Edits to a minibinder against a poppy dynein light chain

The binder covered a patch of the dynein light chain from Papaver nudicaule made up of a helix near the start of the chain, the loop leading into it and a neighboring strand. Both the structures and the binding effects described here were predicted by computation, and none was measured.

Target sequence: MNISATGTTATKATKIRRMPSLEEAMKLATLADDLNVTVRSASMHVAMQQKAFLIARNLLAVDKSNKIVKPTPTQIALAIKKEFDASYGPAWHCIVGKSFGSFVTHSPGGFLYFSIDNLSLLLFKTEVQPVIQ

Starting sequence of the 90-residue minibinder: MKFRIREETDKNGLVVVIFHVDDDDDDDAYLILARQKDGKKDSKVRLYLANAGEELDLDDLSKYKKIGTVSEKRFKAIIDYLKVVYGNNQ

Here is the predicted structure of the unmutated complex.
């Protein structure tokens, strides 16, 4: 028995998984299409990708009552980064814009580059090493 | 890890696209997409999952787990995503 993400939801047992099953990938691809998401590159567990898609879609939803101001790209990036830090530990980084170039180094399993509508989002994790003196 | 895509057409005009994932230590897996050769707007793509380790019998897809039908647009979105997930694996 190797590292696996079983049905046991142990908050401290986050593990790097090998590739998803075809069925898992199919389900996520269907969700992404429903949300008008196109994944350009990913090294990230499907459950984490799903969380990113849903946060982004919810932030971009237009309230029929017109009570919600459209968030800026920076506000979207902050919301996603904060949720990922809280859910998976620091240090996450997020860049949001219509067009940008990028090249980053990231932790294994901590990289997602996708678009939703006309926005591109780059989400990645780096390792944080405590300063011990 | 690698993936392969191949296409076969039977004598009845059924086009079958096979997306094959060659996993490291686990059995291979297949996503099988079946549609009529001249897919019109109202044509649907049938989707099946099959386990590796057996030769695929493309003349009898009822053996495999049917997971639904999708439009041509959804089919392309699925394939594009799978290519990203399995094609960019370093």
């Amino acid at each position: 028995m190797n590292i696996s993400a079983t049905g046991t939801t142990a908050t401290k047992a986050t593990k790097i998984r090998r590739m998803p099953s075809l069925e898992e990938a199919m389900k996520l691809a269907t969700l992404a299409d429903d949300l008008n998401v196109t994944v350009r590159s990913a090294s990230m567990h499907v459950a984490m990708q799903q969380k990113a898609f849903l946060i982004a879609r919810n932030l971009l939803a237009v309230d029929k009552s017109n009570k919600i101001v459209k968030p800026t790209p920076t506000q979207i990036a902050l919301a996603i980064k904060k949720e990922f830090d809280a859910s998976y530990g620091p240090a996450w980084h997020c860049i949001v814009g219509k067009s940008f170039g990028s090249f980053v180094t990231h932790s294994p399993g901590g990289f997602l580059y996708f678009s939703i509508d006309n926005l591109s989002l780059l989400l990645f994790k780096t390792e944080v090493q405590p300063v011990i003196q | 890890m690698k993936f392969r895509i191949r296409e076969e057409t039977d004598k009845n005009g059924l086009v079958v696209v096979i997306f094959h994932v060659d996993d490291d230590d686990d059995d291979d897996a297949y996503l099988i997409l079946a549609r009529q050769k001249d897919g019109k707007k109202d044509s649907k793509v049938r989707l099946y999952l099959a386990n590796a380790g057996e030769e695929l019998d493309l003349d009898d897809l009822s053996k495999y787990k049917k997971i639904g039908t999708v439009s041509e647009k959804r089919f392309k979105a699925i394939i594009d995503y799978l290519k990203v997930v399995y094609g960019n694996n370093q």

The binder faced the target with a helix and several strands. Each mutant was made from, and compared with, the parent sequence, meaning the best design up to that point. All edits were in the binder.

The first mutant combined V21R and N89L. V21, on the second strand, lay against target L22, while loop residue N89 had no persistent contact. The predicted verdict was essentially unchanged binding, and neither edit was kept. R21 still touched L22, possibly through the hydrocarbon part of its side chain, and L89 found no partner.

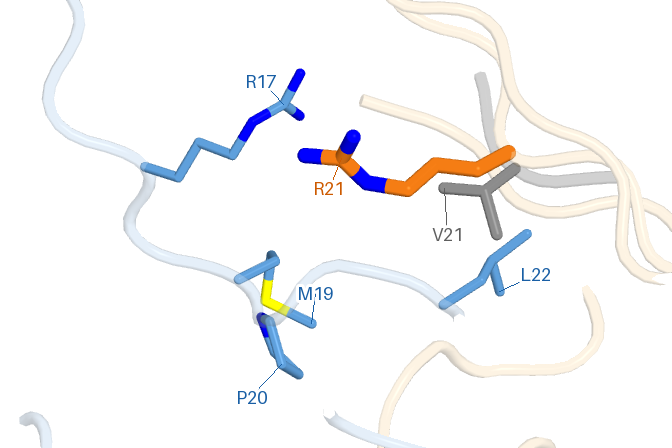
V21R near target P20 and L22 with the binders superimposed; close-ups show the old side chain in gray, the new one in orange and target residues in blue. Only one of the repeated predictions is pictured each time, with dashes for its possible hydrogen bonds; some don't hold up in repeat predictions, and the text doesn't count them.

L31E and L47Q changed leucines on the third and fourth strands that both rested on target M26. The prediction was a large reduction in binding. Neither new residue held a contact, the binder shifted, and its F19 and V21 left target L22. Polar side chains probably suited the hydrophobic methionine poorly, although the two edits could not be separated.

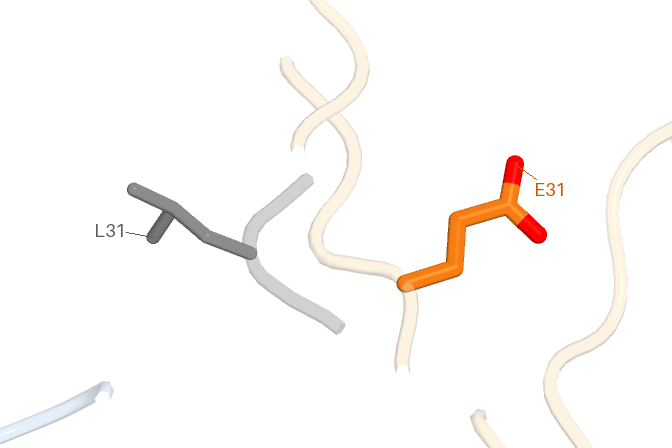
L31E with the binders superimposed and no target residue near enough to be drawn.

The next mutant carried D23E, Y81R, Y86F and N89R. On the binder's helix, Y81 lay against target A25, L28, A29 and V39 and hydrogen-bonded to Q49. Loop residue Y86 touched target M19 and L22 and bonded to the backbone of P20 and S21. D23 grazed target R18, and N89 was free. Modelled binding deteriorated sharply. No reliable pose emerged, so new contacts could not be assigned. Placing a charge at the largely nonpolar site of Y81 was one plausible cause.

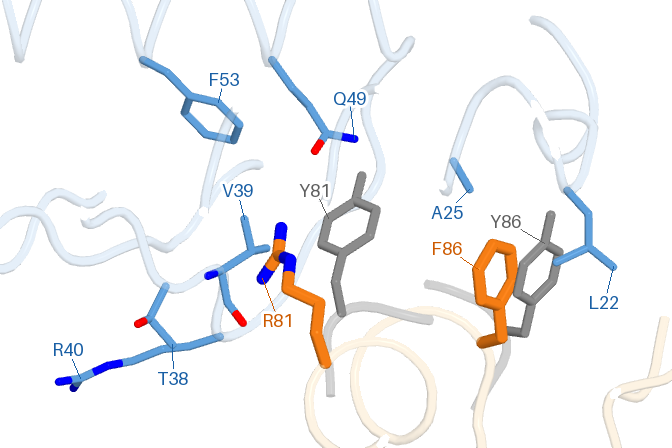
Y86F and Y81R, overlaid on the parent's pose, with target L22, A25, V39 and Q49.

Y30A trimmed a third-strand tyrosine that only brushed target L22. With it in place, the binder roughly matched the parent sequence in predicted binding, and the edit was not retained. The alanine kept the same marginal contact, while binder D26 lost its salt bridge to target R18 and binder L47 left M26. The ring appeared to contribute little.

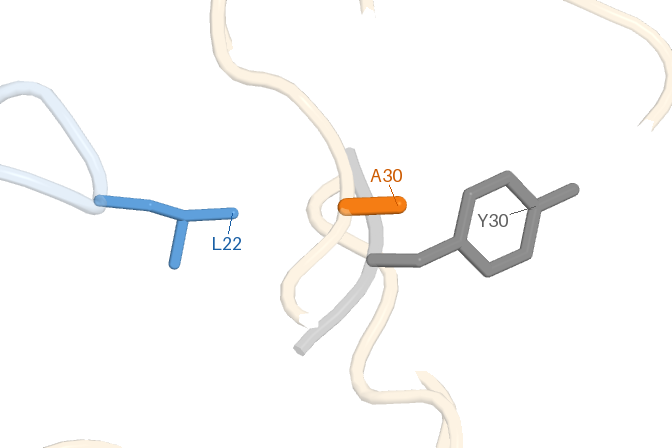
Y30A beside target L22.

R74Q and I78S both altered the binder's helix. R74 had touched target T30 and formed salt bridges with D33 and D34, and I78 had covered target M26 and A29. The pair hurt computed binding. In a shifted pose, Q74 touched D33 and hydrogen-bonded to D34, while S78 reached only M26. Either the lost charge pairing or the smaller nonpolar surface could have been responsible.

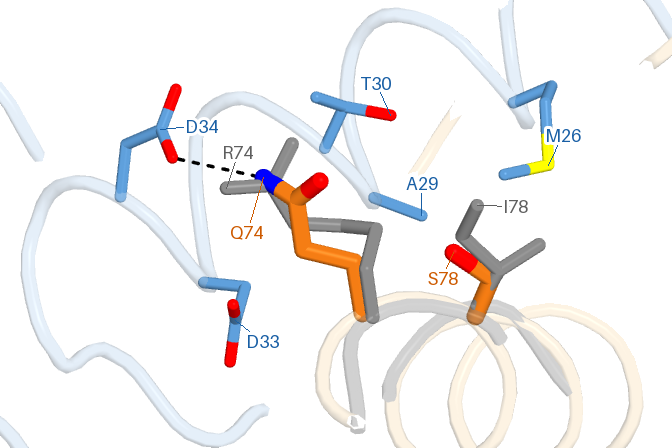
R74Q and I78S with target M26, A29, T30, D33 and D34.

F75E replaced a helix phenylalanine that had no lasting contact with the target. The verdict was improved predicted binding, and this mutant became the parent sequence. E75 made no contact either, and binder F19, L47 and I78 lost their respective contacts with target L22, M26 and A29. The interface did not explain the gain.

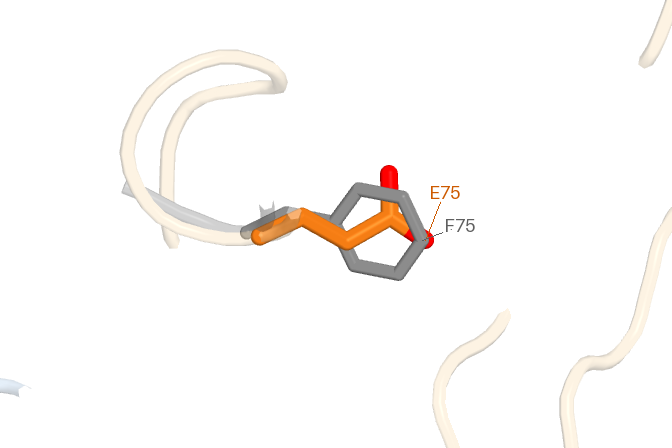
F75E, with no target residue close enough to appear.

Y81I exchanged the tyrosine that spanned target A25, L28, A29 and V39 and bonded to Q49. It was predicted to reduce binding greatly. I81 still touched L28, A29 and V39, but no longer A25, and it could not form the hydrogen bond. Hydrophobic character alone was evidently insufficient at this site.

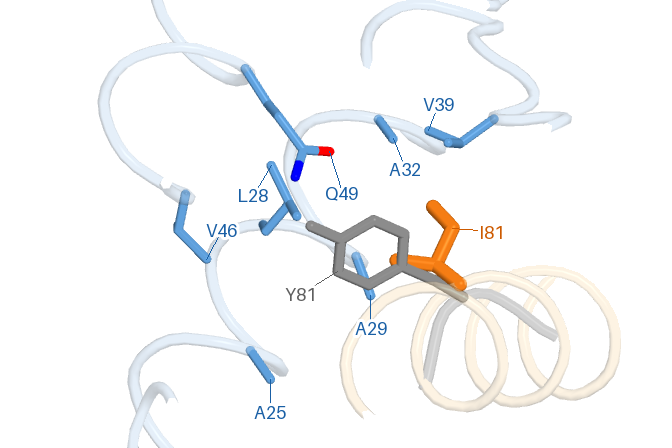
Y81I among target A25, L28, A29, V39 and Q49.

Y81E put an acidic side chain in place of the same tyrosine. Predicted binding of the target fell steeply. The binder adopted a different pose in which E81 had no stable partner. Glutamate can accept hydrogen bonds, but a charged group lacking the ring was probably a poor match for the nonpolar surface around the original site.

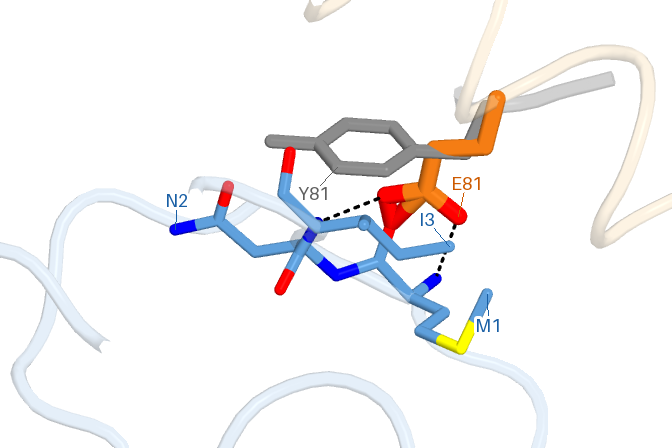
Y81E near target M1, N2 and I3, with the binders superimposed.

E8F and Y86N were made together. E8, on the first strand, was away from the interface, whereas Y86 touched target M19 and L22 and hydrogen-bonded to the backbone from P20 to L22. This binder outperformed the parent sequence in the prediction, and both edits were carried forward. Neither new residue held a contact. The pose shifted, with binder M1 moving from target M19 to S21 and I78 regaining target A29, while binder I67 and V85 loosened from M26 and P20. These changes offered no clear explanation, but the contacts of Y86 were apparently dispensable.

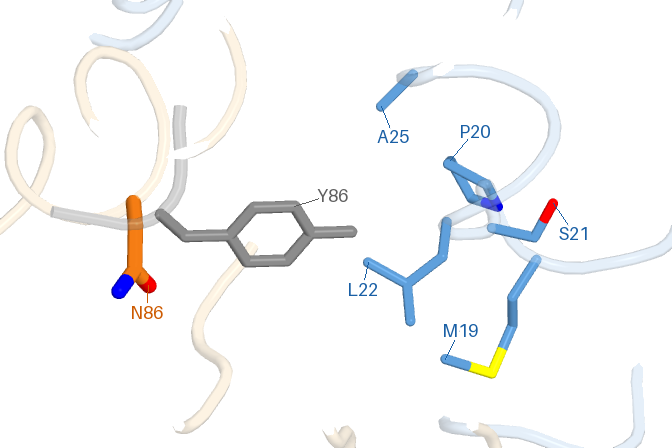
Y86N beside target M19, P20, S21 and L22.

A29S and Y81W changed a third-strand alanine at the edge of target L22 and the tyrosine bonded to target Q49. The combination severely hurt modelled binding. S29 remained marginal, and W81 covered the same nonpolar residues as the tyrosine, but the bond to Q49 was absent and the pose shifted. A role for A29S could not be excluded. Together with the isoleucine and glutamate results, however, this suggested that the site favored both the shape of tyrosine and its hydroxyl.

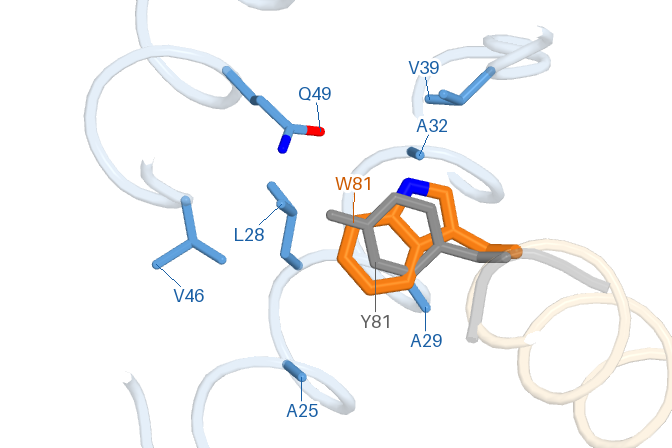
Y81W with target A25, L28, A29, V39 and Q49.

Another mutant combined L49M, I67R, R74Y and L82Y. On the strands, L49 touched target E23 and I67 skimmed M26. On the helix, R74 paired with target D33 and D34, and L82 rested on A25. The computed verdict was much weaker binding. The complex could not be modelled with confidence, and no single edit could be blamed, although the added bulk may have crowded the interface.

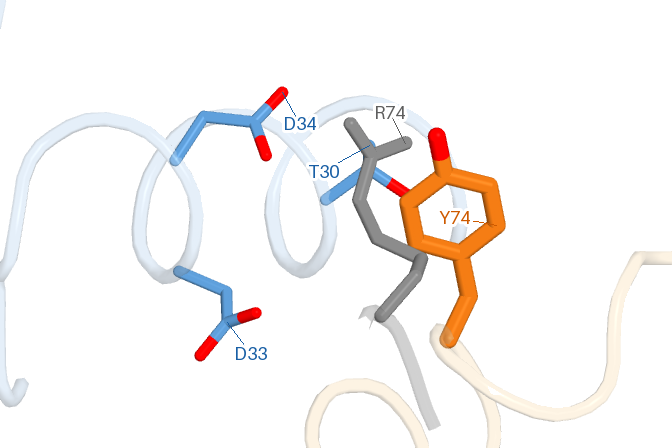
R74Y with target T30, D33 and D34.

L31Q, K73R, I78Y and N89K followed. In the parent sequence, L31 touched target L22 and M26, K73 formed a salt bridge with D33, I78 covered M26 and A29, and N89 lay just within reach of S43. The prediction showed a major loss of binding. R73 kept the salt bridge, K89 made a backbone hydrogen bond to S43, and Y78 touched A25 and M26 and bonded to the backbone of L22. However, Q31 lost M26, and the shifted binder gave up contacts made by its V21 and L49. The new hydrogen bonds may not have compensated for disturbed nonpolar packing.

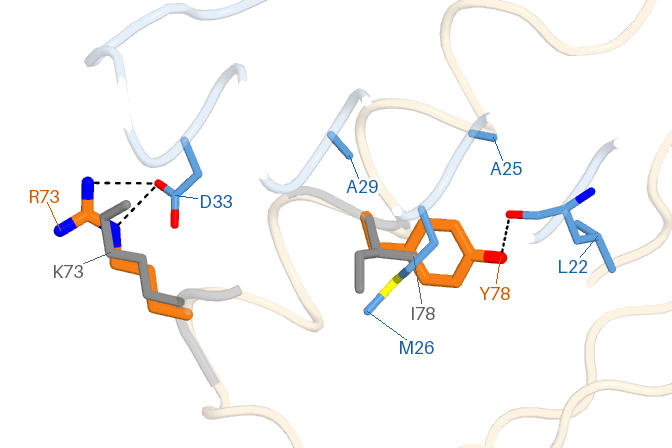
I78Y and K73R with target L22, A25, M26, A29 and D33, with the binders superimposed.

L82Y alone enlarged the helix residue that sat against target A25. Binding was predicted to deteriorate. Y82 touched L22, A25 and M26 and hydrogen-bonded to the backbone of L22 and M26, but the pose shifted. The ring probably needed more room than the site offered, and its extra contacts did not amount to a better fit.

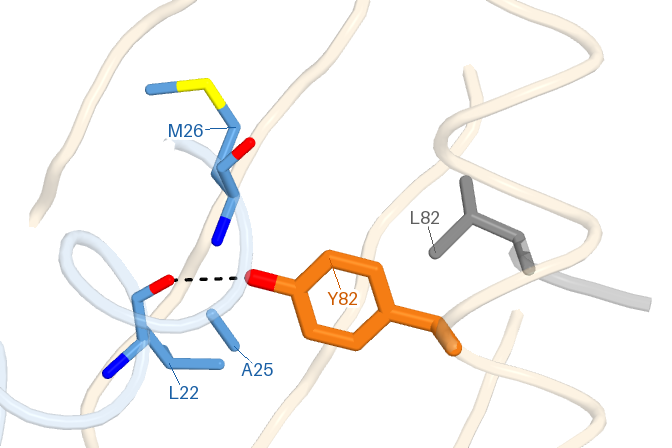
L82Y against target L22, A25 and M26.

D23E, A29T, I67L and R74T were then combined. Loop residue D23 had no regular contact, binder A29 and I67 grazed target L22 and M26 respectively, and R74 touched T30 and paired with D33 and D34. With these edits, the binder surpassed the parent sequence in predicted binding, and all four were kept. Binder E23 stayed free and T29 stayed marginal. L67 settled against target E23 and M26, while T74 touched T30 and hydrogen-bonded to D33. Closer packing at position 67 may have helped, though no edit was isolated. The arginine's salt bridges were not essential in this combination.

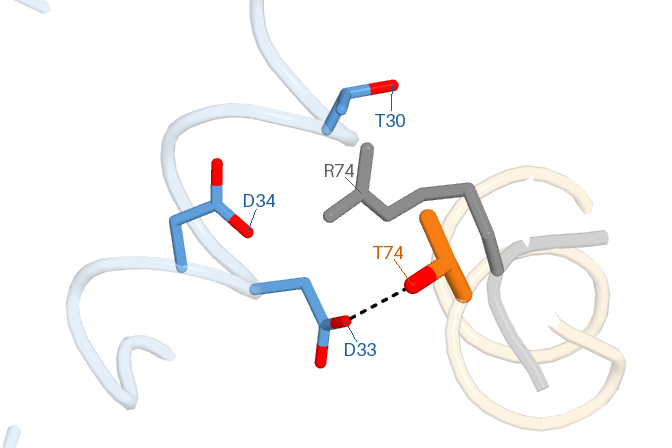
R74T beside target T30, D33 and D34.

T74E replaced the threonine that touched target T30 and bonded to D33. The change hurt predicted binding. E74 lost those interactions and brought a negative charge close to target D34. Repulsion was a likely cause, consistent with the better-performing arginine and threonine both being able to donate hydrogen bonds to this acidic patch.

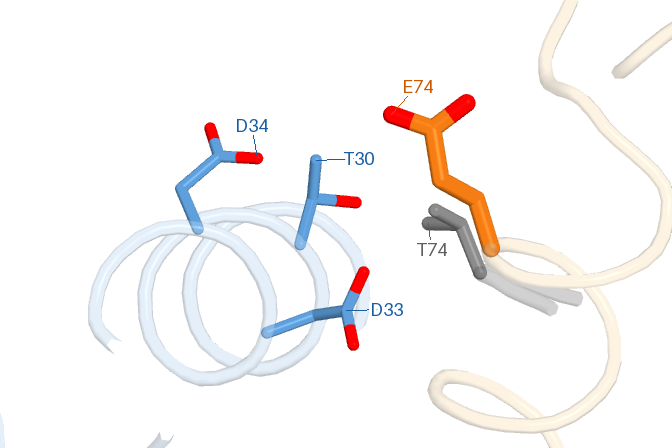
T74E beside target T30, D33 and D34.

L31K and Q90D changed the leucine on target L22 and M26 and the terminal glutamine, which lightly touched target M44, H45 and G109. The predicted verdict was greatly reduced binding. K31 touched L22 and formed a salt bridge with target E23, but it left M26, as did binder L67 in the shifted pose. D90 had no steady contact. Every mutant with a polar residue at position 31 lost that residue's contact with M26 and fared far worse, which pointed to a need for nonpolar packing, although each also carried other edits.

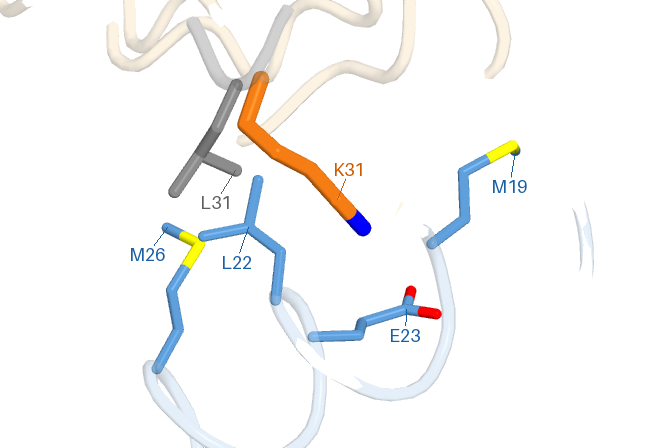
L31K with target L22, E23 and M26, with the binders superimposed.

The best design overall carried E8F, D23E, A29T, I67L, R74T, F75E and Y86N. Its predicted binding was far better than that of the starting design, and its interface was modelled with confidence.

Final sequence: MKFRIREFTDKNGLVVVIFHVDEDDDDDTYLILARQKDGKKDSKVRLYLANAGEELDLDDLSKYKKLGTVSEKTEKAIIDYLKVVNGNNQ

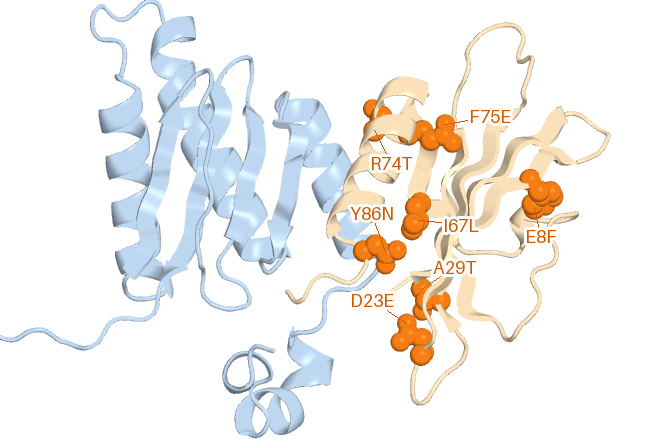
The final complex, with the target in pale blue, the binder in pale orange and side chains that differ from the start as orange spheres.

Overall, the predictions favored a binder with tyrosine at position 81, lying across target A25, L28, A29 and V39 and hydrogen-bonding to Q49. They also favored moderately sized aliphatic side chains along the target's helix: binder L31, L47, L67 and I78 around M26, and L82 on A25. Binder F19 and V21 helped cover target L22, though position 21 tolerated arginine. At the acidic edges, the preferred design paired K65 with target E23 and placed K73 and the hydrogen-bond donor T74 by target D33. Tyrosines at positions 30 and 86 were dispensable, and glutamate was favored over phenylalanine at position 75 for reasons the contacts did not reveal. The predictions argued against replacing Y81, enlarging L82 to tyrosine or placing an acid at position 74. Less directly, they also argued against polar or bulky replacements around target M26, even when these added a hydrogen bond or salt bridge.